The starting design was a nanobody that sat against an N6-adenine-specific methylase from Jonquetella anthropi, covering a patch of helix, strand and loop with all three CDRs and a little framework. The structures and binding outcomes described here were all computed, and none was checked by experiment. Residues are numbered sequentially along each chain, without an antibody numbering scheme.

Target sequence: MKEMRPTTGKTLLALASILGPMSGRRFLDLFSGSGRVAETMRDRGADVVTVETVRSRAAAIQARLGNNSHLCLALDVRRALKWLSKHAQTFDVIFADPPYNAGWMETLPGILAGYPELLRDGGCVILEHQADESVHLEKTAWVQTDERRYGISCLTFLRRRGEGE

Starting nanobody: DVQLVESGGGLVQAGGSLGLSCAASGTIFMIIAMGWYRQAPGKQREMVATSVLGASPKYADSAKGRFTISRDNAKNTVYLQMNSLKPEDTAVYYCNYDTYNRDGELYDYWGQGTQVTVSS

Predicted structure:
Amino acid sequence: MKEMRPTTGKTLLALASILGPMSGRRFLDLFSGSGRVAETMRDRGADVVTVETVRSRAAAIQARLGNNSHLCLALDVRRALKWLSKHAQTFDVIFADPPYNAGWMETLPGILAGYPELLRDGGCVILEHQADESVHLEKTAWVQTDERRYGISCLTFLRRRGEGE
Amino acid sequence: DVQLVESGGGLVQAGGSLGLSCAASGTIFMIIAMGWYRQAPGKQREMVATSVLGASPKYADSAKGRFTISRDNAKNTVYLQMNSLKPEDTAVYYCNYDTYNRDGELYDYWGQGTQVTVSS
């Protein structure tokens, strides 16, 4: 059995503290799970979009959060990003907490780099991962601007490189 | 079983205005987005305007300030008001609905299209 993450609640509190008030901002939660991260950001004033590929979990998110400053997409991440681009949606924060050691830190930065229009000017991408996982930014326009560690968990912060992509 | 029907297309002189509407027949469980797309001859289909549940409408750069999307949720109808029309706006205009069914599956529906022709 894999070791539980020791500071899941501490990591969420840290994220909320780092981001501050969310009024007037949009937050995308790409691996929403229970929807607790998105709910926290909405409670702080954000309009949120949750993405969850497992339909029963997505249905539970929708039932709990409803449609007040919230939309749930019961899609995998690649389909969700395409859908959001189709509808010209944009975000101040794109957050991802994918399953540990499933290869997402190798692939997700490249996937997100294919959708630069989703991130508003001054926006950031925030990746939650195990501290031992390497975030692969090769051949992307992402610049890592910060990294915060909370036990075995890590938050990595990305911005778009300016006009150079 | 949902069918979308566009109406309001036609021929108009440059600088003129035209209103499109799109109505859905059948029962829709939950509409999460309504939109207008267009396809000019020899070009790919492009978004013109979209209305996502819980968000402000979005527009293509070519449409901003001239086109307005609106919706009547009670009638499951979406509208596109097009002002200050240009010959470049000539295209077949399609409405698109993204919906969830009762099983939580996402479906998109497209109309057959309505021709808009803007003469110089």

The target's helical residues W83, K86 and H87 drew many of the contacts. The binder's I32, A33, V52 and D98 gathered around W83, its T50 and D98 hydrogen-bonded to H87, and its Y37, N96, D98 and D108 met K86. Further along CDR3, Y100 bonded to the target's strand backbone at C72 and A74, while E105 and L106 rested on the target's R55 and L75. Each variant was made from, and compared with, the best design so far, called the incumbent.

With D98N in CDR3, the nanobody was predicted to bind far less readily. The aspartate had hydrogen-bonded to the target's W83 and H87 and formed a salt bridge with K86, whereas the variant could not be placed reliably on the target. Asparagine is nearly the same size but is neutral and swaps an acceptor oxygen for a donor group, so the site probably favored the carboxylate's charge or bonding pattern.

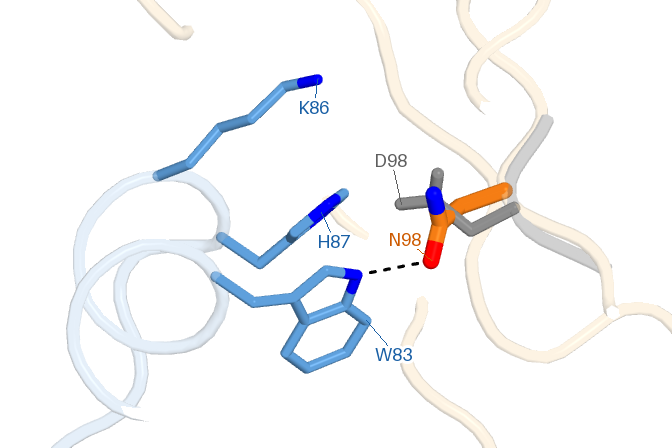
The D98N edit beside target W83, K86 and H87, with the old side chain gray, the new one orange and the target's residues blue. Throughout, dashed lines are the polar contacts of just the one model drawn; the text goes by what most predictions agree on, which may be fewer bonds.

The combination of A33T, K58T and E105F was expected to fall far behind the incumbent. These binder positions had touched the target's W83, A88 and R55, respectively, and no dependable binding mode emerged once they changed. A branched threonine may have crowded the tryptophan, or phenylalanine may have suited the arginine less than glutamate did, but the effects could not be separated.

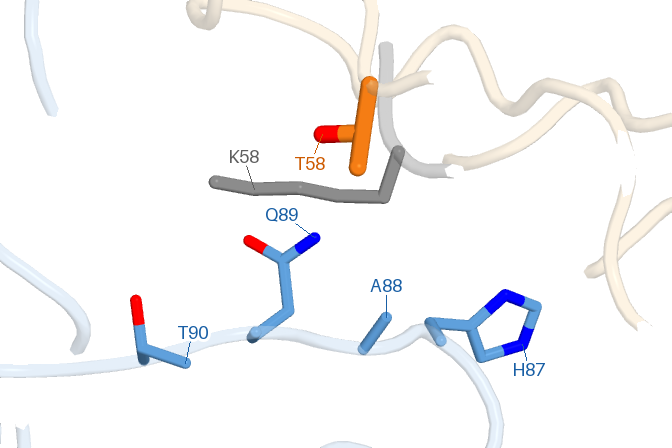
The K58T edit with target H87, A88, Q89 and T90.

For A33K, L53V and D98S together, the computed verdict was much worse binding. The variant, which had no convincing placement, put a long cation where alanine had met the target's W83, shortened the leucine lying on the target's N67, and removed the carboxylate at 98. Any of these could have contributed.

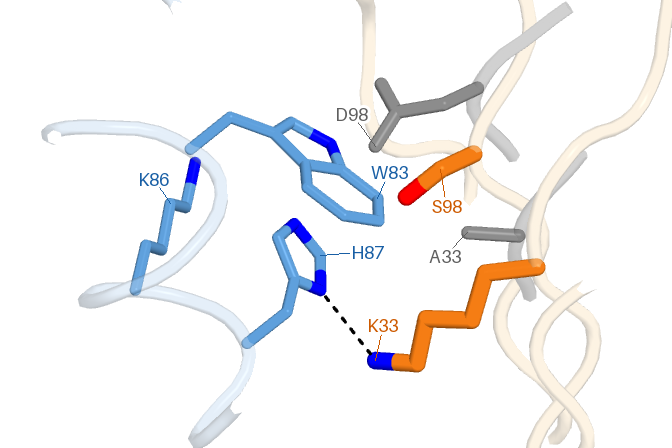
The D98S and A33K edits near target W83, K86 and H87.

Carrying A33L alone in CDR1, the binder was predicted to engage the target much more poorly. Alanine's methyl group had lain against the target's W83, and with leucine the complex became uncertain. Since both side chains are nonpolar, a lack of room was the likeliest explanation.

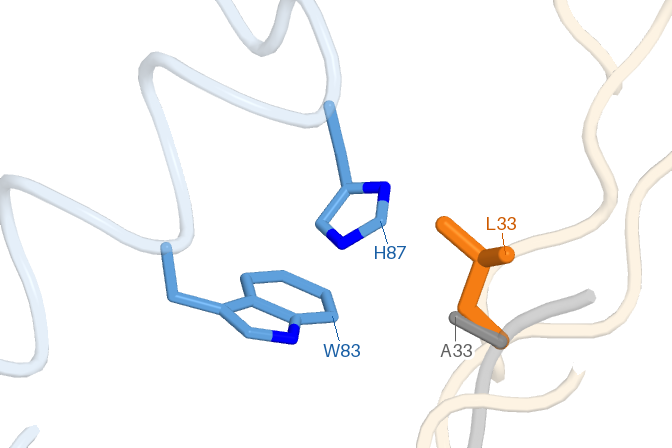
The A33L edit next to target W83 and H87.

If tested, K58M in CDR2 would be expected to come out about level with the incumbent. Methionine kept the lysine's contact with the target's loop residue A88 and removed a positive charge near the target's R120. That repulsion apparently cost little, and the edit was not carried forward.

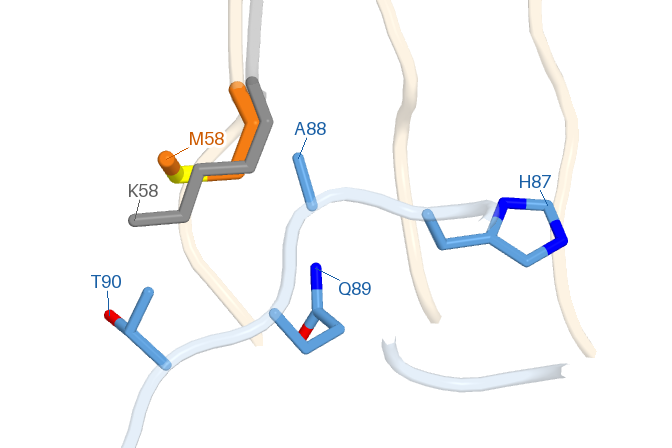
The K58M edit alongside target H87, A88, Q89 and T90.

Modelled binding worsened with I32S in CDR1. Isoleucine had spanned the target's L71 and W83, but serine reached only W83, and the nanobody shifted. The binder's F29, A33 and L53 picked up the target's R55, H87 and S69, respectively, while its Y37 left K86 and its T50 lost both packing and hydrogen bonding with H87. The isoleucine seemed to help set the binder's position by filling this nonpolar space.

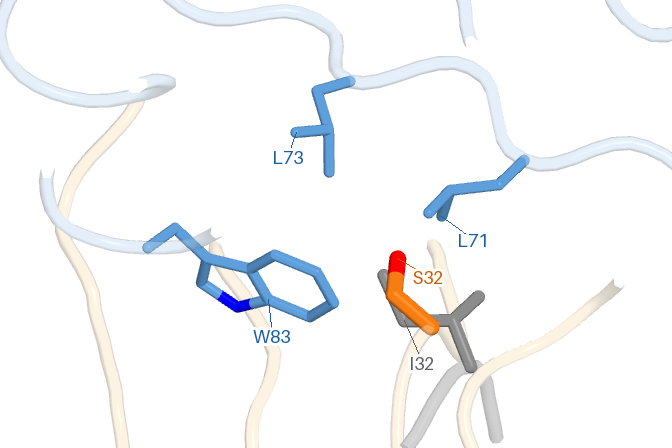
The I32S edit with target L71, L73 and W83.

Given I32F, the nanobody was predicted to bind far less well. The fit against the target's L71 and W83 gave way to a complex that could not be modelled with confidence. Taken with the serine result, this suggested that position 32 needed nonpolar bulk of a particular shape, which a rigid ring did not supply.

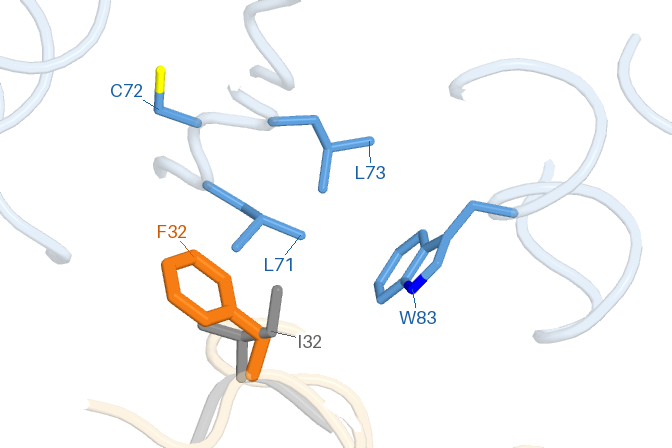
The I32F edit among target L71, C72, L73 and W83.

A variant bearing A33P, D98N and Y100M was expected to trail the incumbent by a wide margin. No reliable arrangement was found. D98N had been damaging alone and might have sufficed, although proline also constrained the backbone facing the target's W83, and methionine lacked the hydroxyl with which tyrosine could bond to the target's strand.

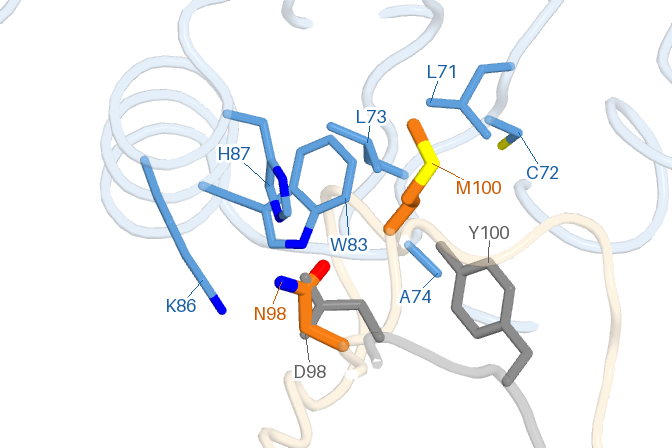
The D98N and Y100M edits, laid onto the earlier design's pose, with target L71, C72, L73, A74, W83, K86 and H87.

The predicted verdict on I32F, N96Q and D98F was a steep decline. The variant repeated the unfavorable ring at 32, lengthened the amide that had bonded to the target's K86, and stripped position 98 of its polar group. Its placement was unresolved, so nothing specific could be learned about N96Q.

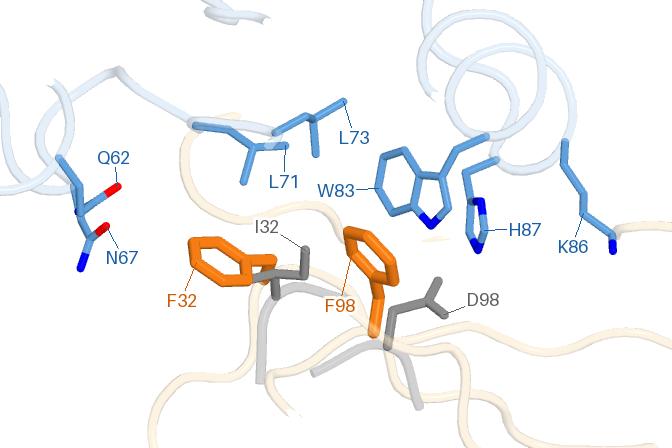
The I32F and D98F edits with target Q62, N67, L71, L73, W83, K86 and H87.

With I32Y, V52I and G104D, the binder was modelled as binding much less readily. Tyrosine may have fitted as poorly as phenylalanine at 32. The other edits enlarged a valine nestled against the target's W83, H87 and Q89, and added charge where glycine had only grazed the target's R55 and A74. No trustworthy structure was available to distinguish these effects.

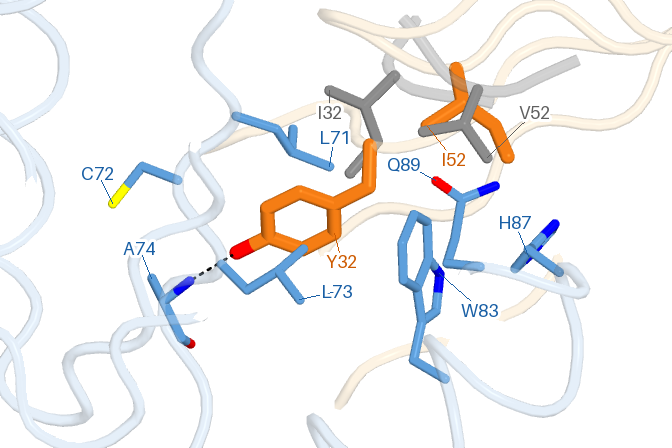
The I32Y and V52I edits beside target L71, C72, L73, A74, W83, H87 and Q89.

Together, V52P, Y100V and D108S were expected to finish well below the incumbent, by a large margin. The original residues had packed on the target's W83, H87 and Q89, bonded to its strand backbone, and paired with its K86, respectively. The variant had no well-defined position, plausibly because several separate supports were disturbed at once.

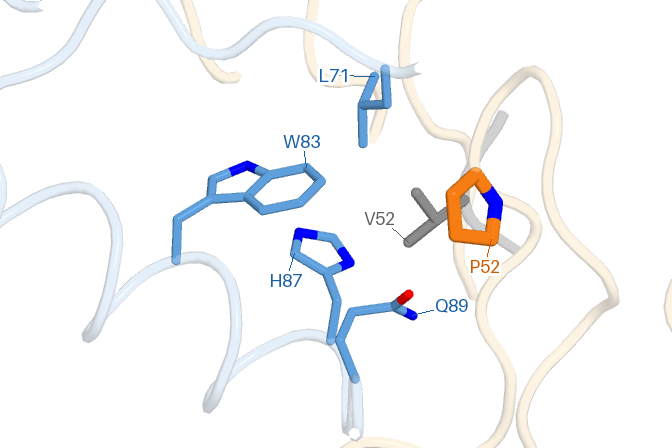
The V52P edit near target L71, W83, H87 and Q89.

Computed binding improved with G54A in CDR2. Glycine had made no lasting contact, whereas alanine packed against the target's loop residue S69, and the neighboring binder residue L53 now reached the target's L71. The methyl group probably filled a small gap and may also have steadied the loop. This variant became the incumbent, and G54A was carried forward.

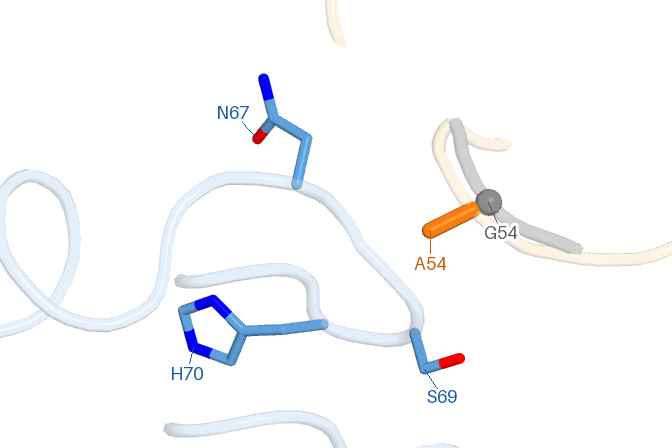
The G54A edit with target N67, S69 and H70.

After L53F, D98T and L106M, the nanobody was predicted to bind far less readily than the new incumbent. Methionine extended its reach from the target's L75 to L73 and A74, and the binder's W110 met K86. However, F53 kept the target's N67 but lost L71, while T98 kept its bond to W83 but lost those to H87 and K86. The added packing apparently could not offset these losses.

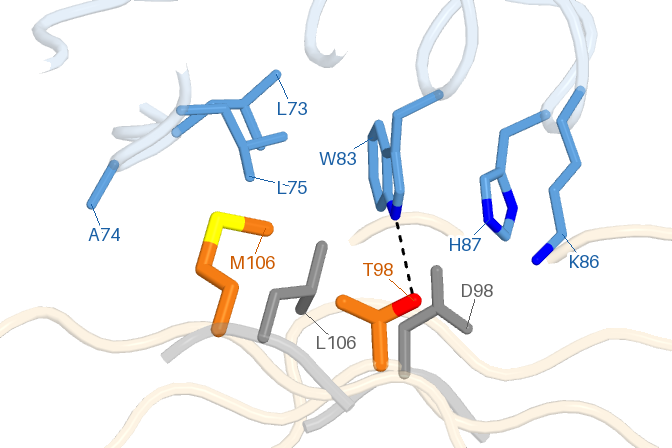
The D98T and L106M edits with target L73, A74, L75, W83, K86 and H87.

The set K58R, D98H and D103G was expected to land far behind the incumbent. The complex could not be confidently modelled. Arginine preserved the charge beside the target's A88, and D103 had merely brushed the target's R55, so suspicion fell mainly on the bulkier histidine replacing the carboxylate at 98, though it was not tested alone.

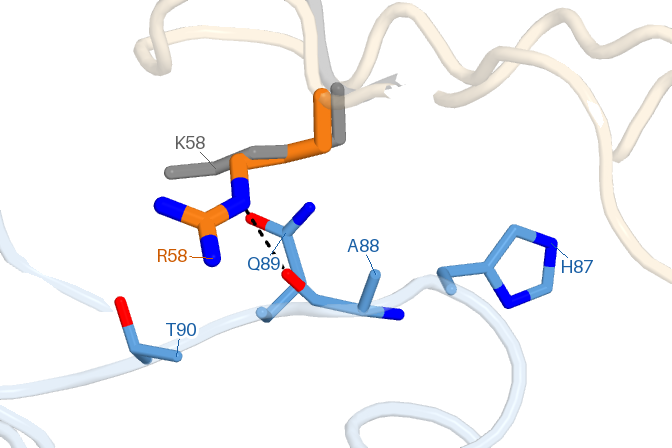
The K58R edit beside target H87, A88, Q89 and T90.

For A33M, V52F and D103Y, the modelled verdict was a large loss of binding. Positions 33 and 52 had both met the target's W83 with compact side chains, and enlarging them probably overfilled that space, in keeping with A33L. Without a credible placement, the effect of tyrosine near the target's R55 remained unknown.

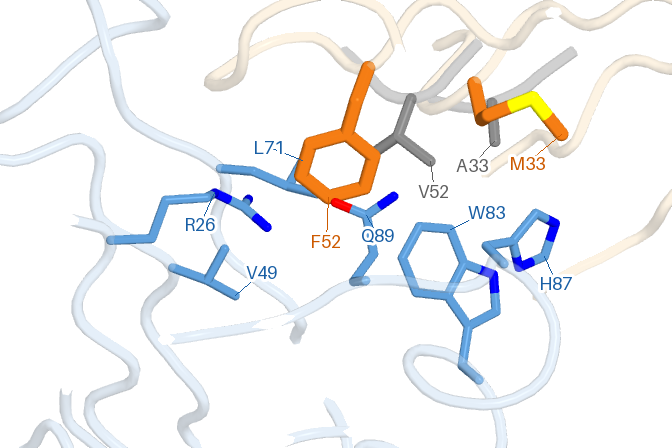
The V52F and A33M edits with target R26, V49, L71, W83, H87 and Q89.

Bearing T50V, D98F and E105L, the binder was predicted to hold the target much less well. The new side chains still packed on the target's H87, W83 and R55, respectively, but the hydrogen bonds and salt bridges at these positions were gone. The binder's N96 and D108 also let go of K86, and its V52 left H87. Gains elsewhere, including a bond from the binder's Y37 to H87, did not compensate, suggesting that nonpolar contact was a poor substitute for polar pairing here.

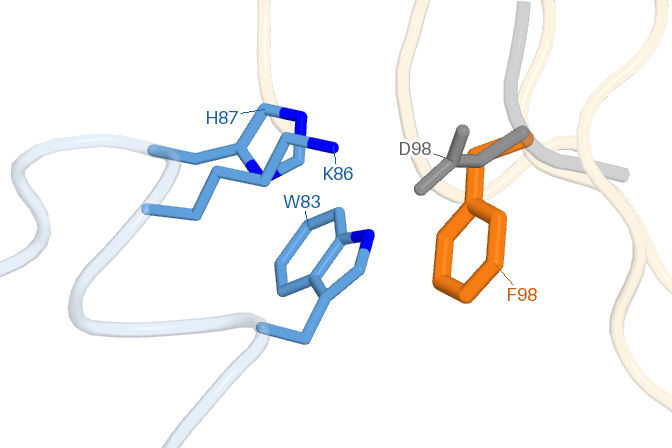
The D98F edit against target W83, K86 and H87.

The CDR3 edits D103G, G104F and D108E were expected to put the variant far ahead of the incumbent. Where glycine had scarcely reached the target, F104 packed against its helical A58, A59 and Q62 and its strand residues C72 and A74. G103 remained marginal to the target's R55, and E108 preserved the salt bridge to K86. The binder's Y100 bonded to the C72 backbone, its K58 no longer lay near R120, and its D98 lost the K86 salt bridge while still bonding to W83 and H87. Burial of the new ring between helix and strand was the most plausible source of the gain, although no variant isolated it. All three edits were kept.

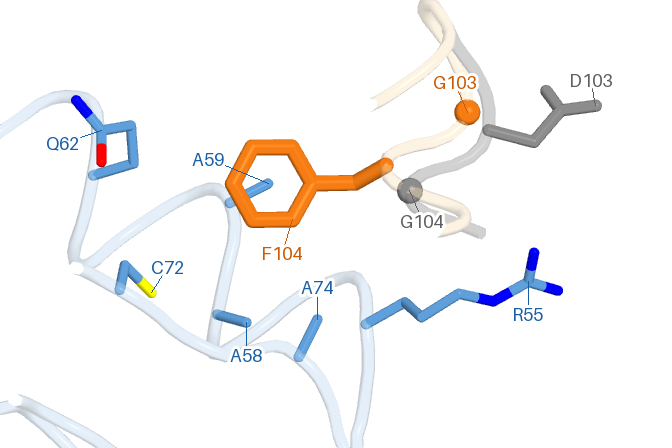
The G104F and D103G edits with target R55, A58, A59, Q62, C72 and A74.

The best design overall thus combined G54A, D103G, G104F and D108E. It had a confidently modelled interface and was predicted to bind far better than the starting nanobody.

Final nanobody: DVQLVESGGGLVQAGGSLGLSCAASGTIFMIIAMGWYRQAPGKQREMVATSVLAASPKYADSAKGRFTISRDNAKNTVYLQMNSLKPEDTAVYYCNYDTYNRGFELYEYWGQGTQVTVSS

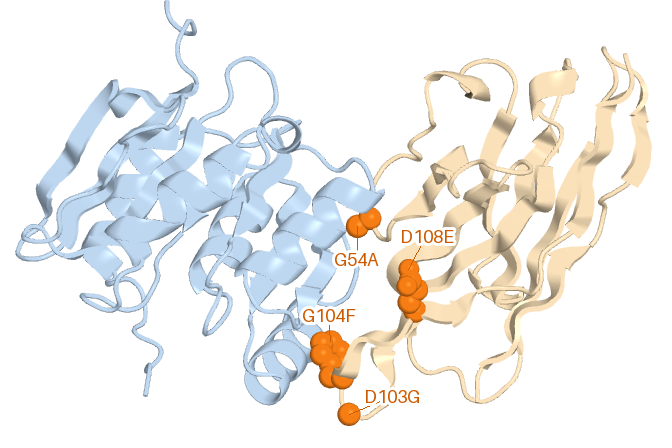
The whole final complex, with the target pale blue, the binder pale orange and the side chains that differ from the start as orange spheres.

For this target, the predictions favored a close fit around W83, provided by isoleucine at binder position 32, alanine at 33 and valine at 52. They favored aspartate at 98, bonding to the target's W83 and H87; every variant that replaced it fared far worse, even though its salt bridge proved dispensable in the best design. That design also retained T50 on the target's H87, Y100 on the strand backbone, and acidic residues at 105 and 108 facing R55 and K86, though none of these was examined alone. Improvement came with filling unused space, through alanine at 54 and, probably, an aromatic ring at 104, while position 58 tolerated a neutral methionine. The changes to avoid were added bulk beside the target's W83, a small polar residue at 32, and the exchange of established polar partners for nonpolar packing.